Nanobody design against the dpfgA carrier domain

The target is the carrier domain of the non-reducing polyketide synthase dpfgA from Gibberella zeae. The site combines a loop containing adjacent prolines with helical surfaces from both ends of the domain.

Target sequence: SDHDQESTALLSLLSEHLNCSQGIPPDTRLGEIGLDSLVAIQLKSDVEKAFGKRLSLDTIDENLTFSDLYRMVLNHD

Starting nanobody: EVQLVESGGGLVQAGGSLRLSCVASGIISSYHMMAWYRQPPGNERDWVATIIGTTPDYADSVKGRFTVSRDNAKNTLYLQMNSLEPEDTATYYCWDDYNEIWGQGTLVTVSS

Computed backbone of the complex, before any changes:
Amino acid sequence: SDHDQESTALLSLLSEHLNCSQGIPPDTRLGEIGLDSLVAIQLKSDVEKAFGKRLSLDTIDENLTFSDLYRMVLNHD
Amino acid sequence: EVQLVESGGGLVQAGGSLRLSCVASGIISSYHMMAWYRQPPGNERDWVATIIGTTPDYADSVKGRFTVSRDNAKNTLYLQMNSLEPEDTATYYCWDDYNEIWGQGTLVTVSS
């Protein structure tokens, strides 16, 4: 489905920016896998480009969990 | 309002297999990130497996032995556990990210 394709694209983007060579527990905070302010800006830009629309997420910070980011990006409304 | 109920736990000998089920009282869809966690006696809860759509992910300690799957028509998440070892003894919990809810758990005991 379209959700499966979007999920795969998001997982690929995360692996380009974050230290995640192994599986990622859903409750992992992004700061635990290498998020800092520069990485957050780059990741936000790439996510917005990949999904073709502006997201309501203004800032990705170190306390956001992997599952939070997933839910924010793939929630279409 | 949505509840998750795990079942299928029990006593099994090392090398054996069990299949856990997690039935949701409401609709779960393919974009719900769902996961299995386990809490060994006297220890913290550990991540076991996640499924996003049809894409699974696993902790290193269970990779190759456990398989997570979902049947959205039945609102059910499964965990097939093969080649069980005594260190797999734990209470297993189902988690639904979208609704941010946990099940009550099902106990798995693996005897040597």

Numbering is sequential along each chain and follows no antibody scheme. Every structure, gain, loss and tie described here is computed, not measured.

In the starting model, binder W47 and Y37 cover the target loop from G23 to D27, binder M33 and I52 lie against target F66 and Y70, and binder D97 pairs with target R71. Each candidate is made from and compared with the baseline, the best design up to that point.

G53K puts lysine in place of a CDR2 glycine that only grazes target D4. The candidate ranks worse. The lysine rests against target H3 and D4 but forms no salt bridge, so it may add bulk at a close approach with little in return.

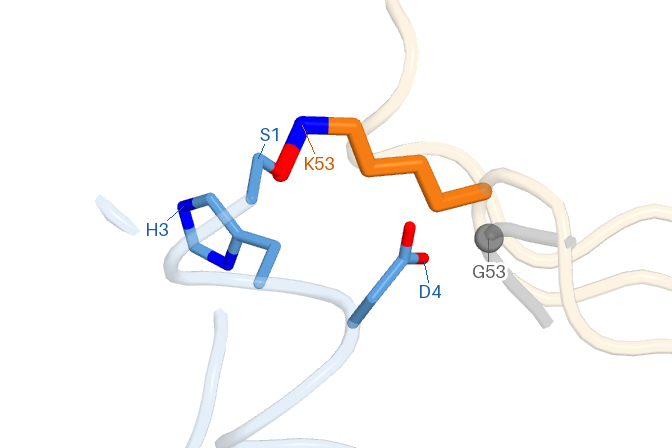
Close-up of G53K beside target S1, H3 and D4, with the old side chain in gray, the new one in orange and target residues in blue. These views use one predicted model apiece and draw its polar contacts as dashes; the text follows the consensus of the predictions, so the two can differ.

T50I changes a CDR2 threonine in marginal contact with target P26. The predicted loss is large. The binder can no longer be placed reliably, leaving no new contacts to interpret, though isoleucine may simply be too large for this spot.

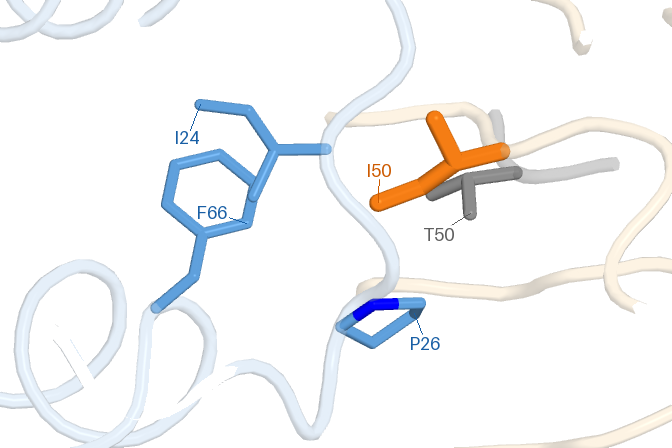
T50I, shown with target I24, P26 and F66.

D97W replaces the CDR3 aspartate that hydrogen-bonds to target S67 and forms a salt bridge with target R71. The calculation disfavors it. Tryptophan lies against target Y70 and R71, with a backbone hydrogen bond to the latter, but the original polar links disappear and binder Y37 stops packing against target D27. Aromatic surface appears to be a poor trade for polar pairing here.

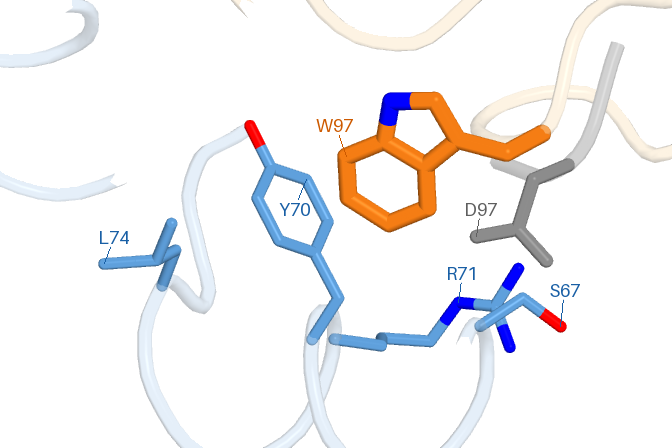
D97W among target S67, Y70, R71 and L74.

T54S removes a methyl group from a CDR2 residue that brushes target D4. The result is a predicted gain, and this becomes the baseline. Binder S54 makes a backbone hydrogen bond to D4, perhaps because an unbranched side chain lets the loop settle closer to the helix.

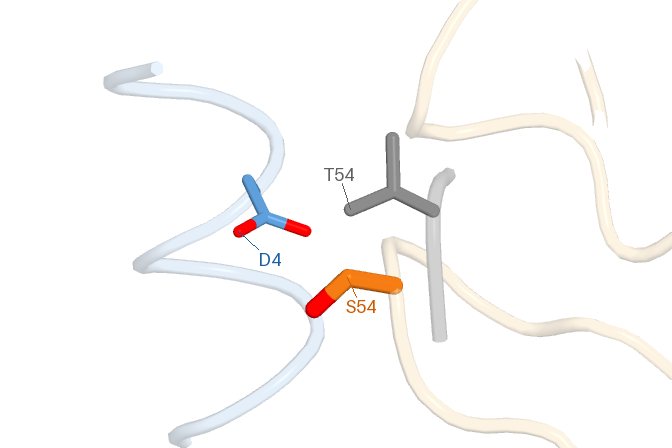
T54S next to target D4.

D57Q/D97N turns two binder acids into amides. In CDR2, D57 touches target Q22 and G23 and hydrogen-bonds to the backbone of G23 and I24. In CDR3, D97 engages target S67 and R71 but sits near the like charge of target D68. The pair ranks better and is carried forward. Q57 now bonds to the target backbone at C20 and Q22, while N97 bonds to the S67 backbone and to R71. Binder W95 gains contact with target P26 and S67, although binder Y31 and Y37 lose hydrogen bonds. Relief of repulsion from D68 is plausible, but this candidate cannot separate the two mutations.

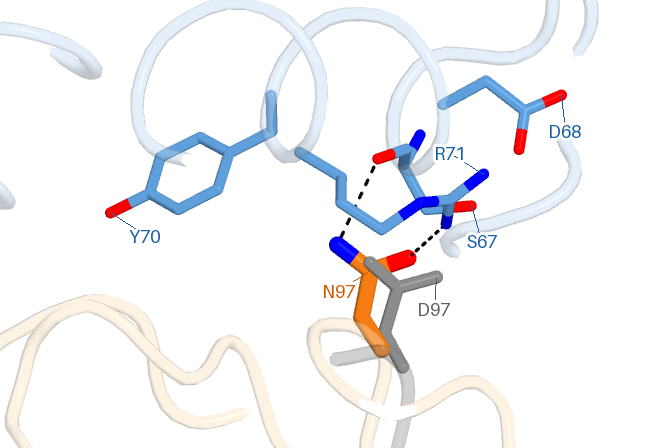
D97N with target S67, D68, Y70 and R71.

M33H alters the CDR1 methionine that spans target P26, F66, S67 and Y70. The ranking is essentially unchanged, and the baseline keeps methionine. Histidine holds on to F66 and Y70 only, while binder S54 picks up a backbone hydrogen bond to target T8. These changes may offset each other.

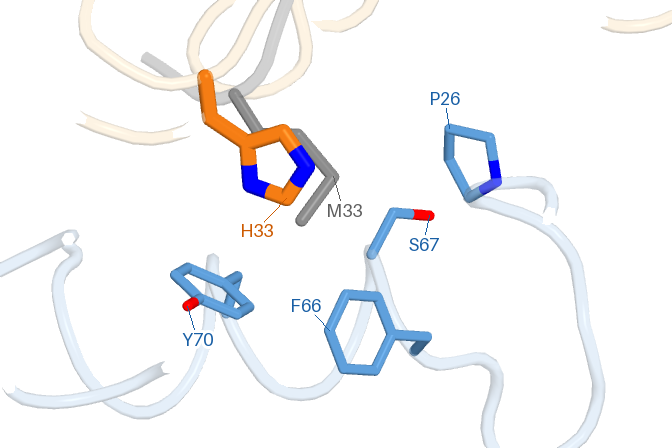
M33H facing target P26, F66, S67 and Y70.

A35G/N97H changes a CDR1 alanine lightly touching target P26 and the asparagine that hydrogen-bonds to target S67 and R71. This candidate ranks worse. G35 has no stable target contact. H97 still touches S67 and R71 but keeps only the backbone hydrogen bond to R71, and binder W95 leaves S67. Either poorer polar pairing or extra flexibility from glycine could be responsible.

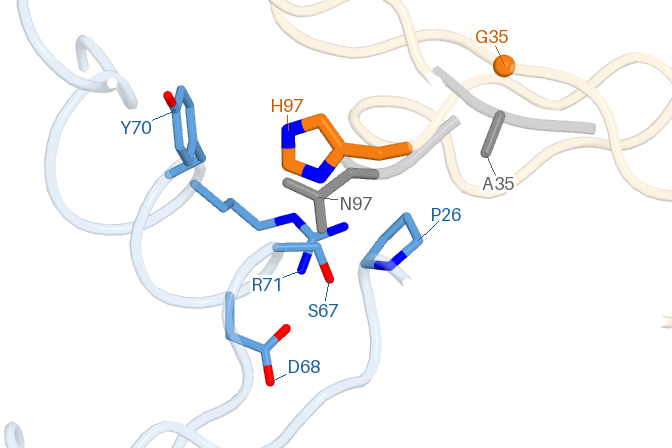
A35G/N97H with target P26, S67, D68, Y70 and R71.

Q57S shortens the glutamine that reaches the target backbone at C20 and Q22 and lies against G23. A predicted loss follows. Serine only skims G23, and new hydrogen bonds from binder S30 and Y31 to target D4 and Y70 do not make up the difference. It is probably too short to bond to the loop.

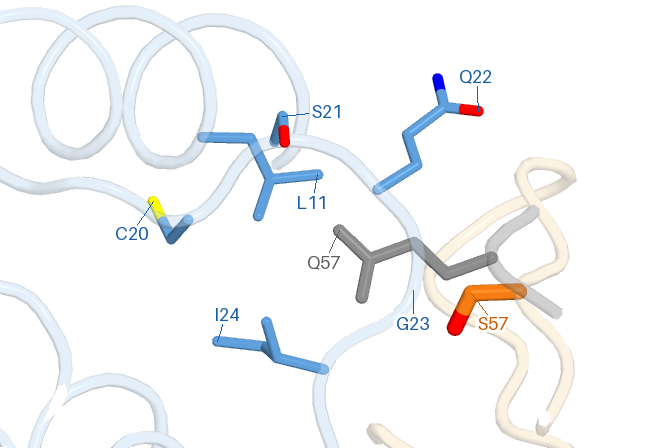
Q57S near target L11 and the loop from C20 to I24.

I52E introduces a charge where a CDR2 isoleucine nestles against target L11, F66 and Y70. It is strongly disfavored by the calculation. Glutamate retains only Y70, binder T55 loses target L11, and binder Q57 trades its bond to the target C20 backbone for one to I24. The likely cost is putting a carboxylate on a hydrophobic patch while giving up nonpolar packing.

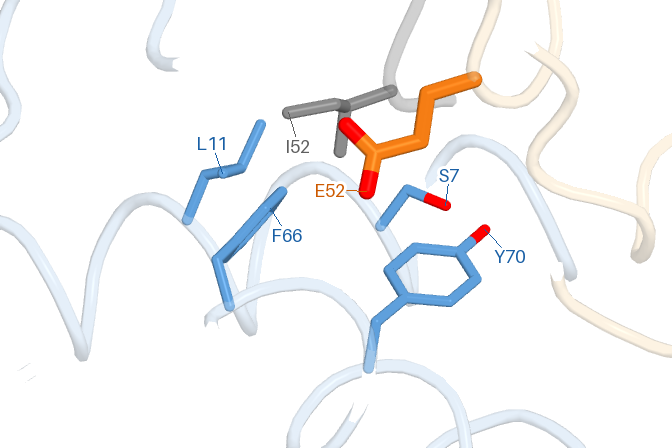
I52E against target S7, L11, F66 and Y70.

Y98S removes a CDR3 aromatic ring that leans on target N75. The calculation favors it, and it joins the baseline. S98 makes a backbone hydrogen bond to N75, and binder H32 in CDR1 gains contact with target Y70 and R71. The smaller residue may let both loops fit more closely around the end of this helix.

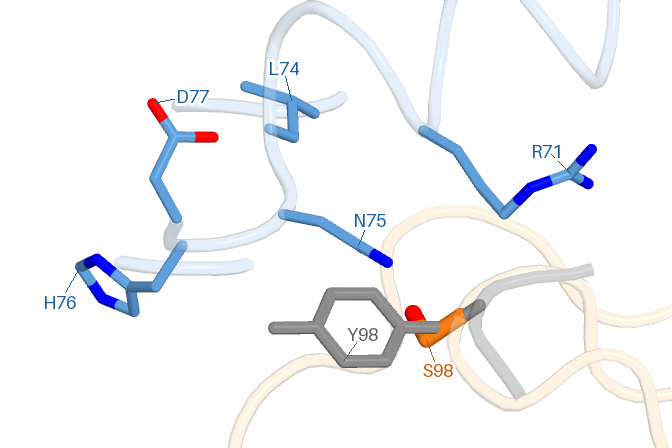
Y98S with target R71, L74, N75, H76 and D77.

S29Y/N97D enlarges a CDR1 serine with a backbone hydrogen bond to target H3, and restores aspartate where asparagine bonds to target S67 and R71. The candidate ranks far worse. D97 regains the salt bridge to R71, but Y29 finds no lasting contact. Binder H32 loses target Y70, R71 and L74, while binder Y31 engages target H3, Y70 and H76. CDR1 appears to shift, and the loss cannot be assigned to either mutation alone.

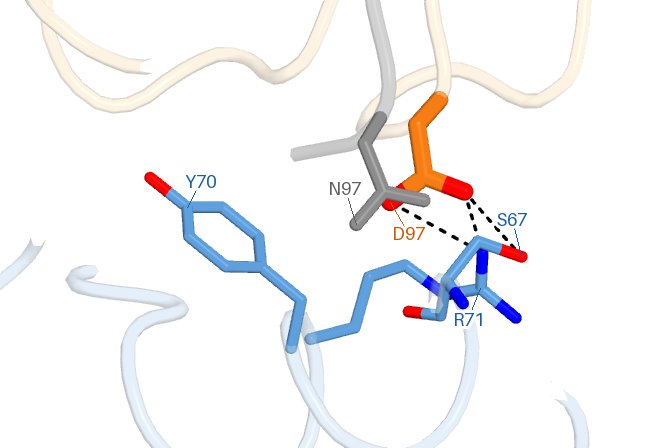
N97D beside target S67, Y70 and R71.

G53Y places a ring on the CDR2 glycine, which now lies just within reach of target D4, S7 and T8. The outcome is a large predicted loss. Tyrosine contacts target H3 and S7, and binder Y31 and Y37 gain hydrogen bonds, but binder H32 comes away from target Y70, R71 and L74. The ring probably makes room for itself by displacing the binder.

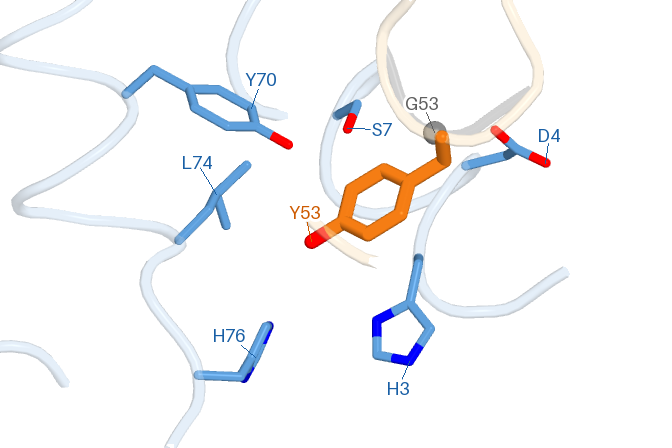
G53Y, with the old binder laid onto the new pose, near target H3, D4, S7, Y70, L74 and H76.

Q57D returns the glutamine bonded to the target C20 and Q22 backbone to its original aspartate. The two rank about equally, so Q57 stays. Aspartate bonds to the target backbone at G23 and I24, and binder K63 gains a hydrogen bond to target Q22. Either way of holding the loop seems adequate. This hints that D97N mattered more in the earlier pair, though the background now differs.

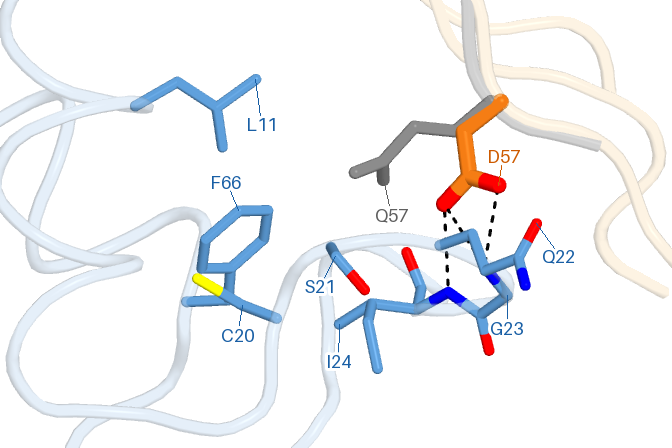
Q57D with target L11, F66 and the loop from C20 to I24.

S29N/E100Y changes the serine with a backbone hydrogen bond to target H3 and a CDR3 glutamate salt-bridged to target R71. The predicted effect is neutral, and the baseline stands. N29 preserves the backbone bond, and Y100 stays against R71 without the charge pair. That salt bridge therefore seems dispensable, at least in this combination.

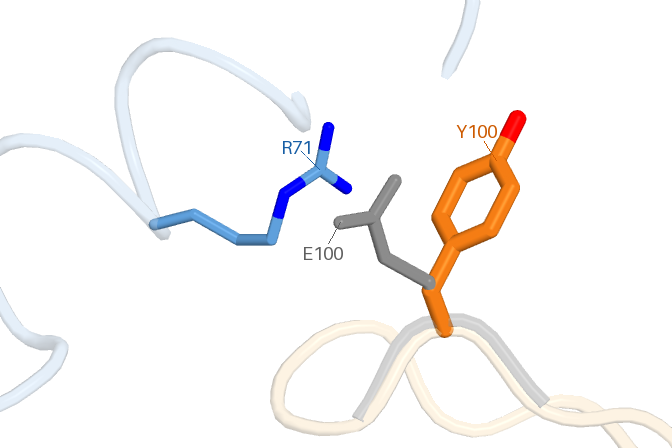
E100Y alongside target R71.

T50M/N97R lengthens both the threonine at the edge of target P26 and the asparagine bonded to target S67 and R71. The calculation heavily disfavors the pair. No dependable model of the complex emerges, so contacts cannot explain the result. Crowding at binder position 50 would agree with T50I, but arginine could also be repelled by target R71.

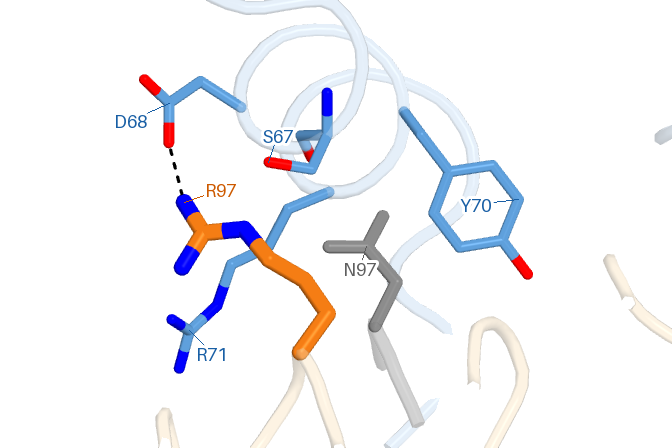
N97R with target S67, D68, Y70 and R71.

G53S adds a small polar side chain to the glycine that faintly contacts target D4, S7 and T8. It ranks worse. Serine touches D4 and bonds to its backbone, but binder N72 loses its own hydrogen bond to D4, and binder I52 and H32 lose target S7 and R71, respectively. Taken with lysine and tyrosine, this suggests that the position has little spare room or needs a backbone shape suited to glycine.

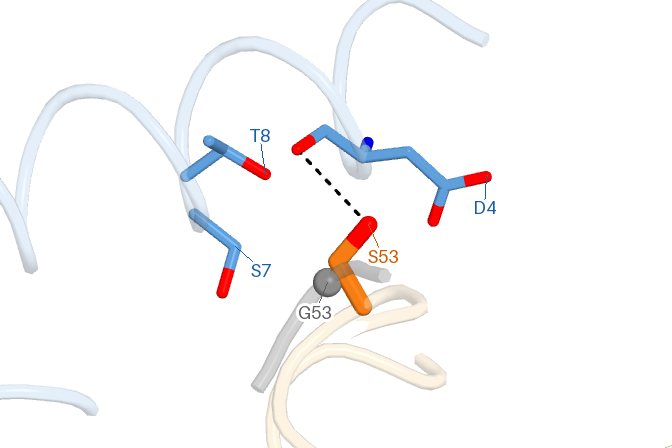
G53S next to target D4, S7 and T8.

The best design overall is T54S/D57Q/D97N/Y98S. It ranks far better than the starting nanobody, and its interface is predicted with confidence.

Final sequence: EVQLVESGGGLVQAGGSLRLSCVASGIISSYHMMAWYRQPPGNERDWVATIIGSTPQYADSVKGRFTVSRDNAKNTLYLQMNSLEPEDTATYYCWDNSNEIWGQGTLVTVSS

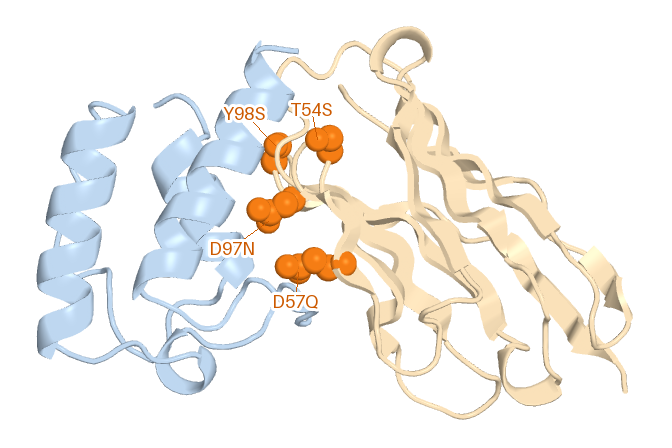
The whole final complex, with the target in pale blue, the binder in pale orange and side chains that differ from the start as orange spheres.

The predictions favor a binder with a nonpolar center and polar edges. Binder I52 and M33 cover target F66 and Y70, with histidine tolerated at 33 and glutamate strongly disfavored at 52. Binder W47, Y37 and W95 surround target P26, and binder H32 meets target Y70, R71 and L74, although these roles rest on modelled contacts alone.

At the edges, binder position 57 is best served by a polar side chain that reaches the target loop backbone, either glutamine or aspartate. Serine is favored at 54 and 98, where it comes with backbone hydrogen bonds to target D4 and N75. The best-ranked designs have a neutral asparagine at 97, bonding to target S67 and R71 beside the acidic D68. The calculations argue against bulky residues at 97, against enlarging T50 and against replacing G53, where new local contacts do not bring a better ranking.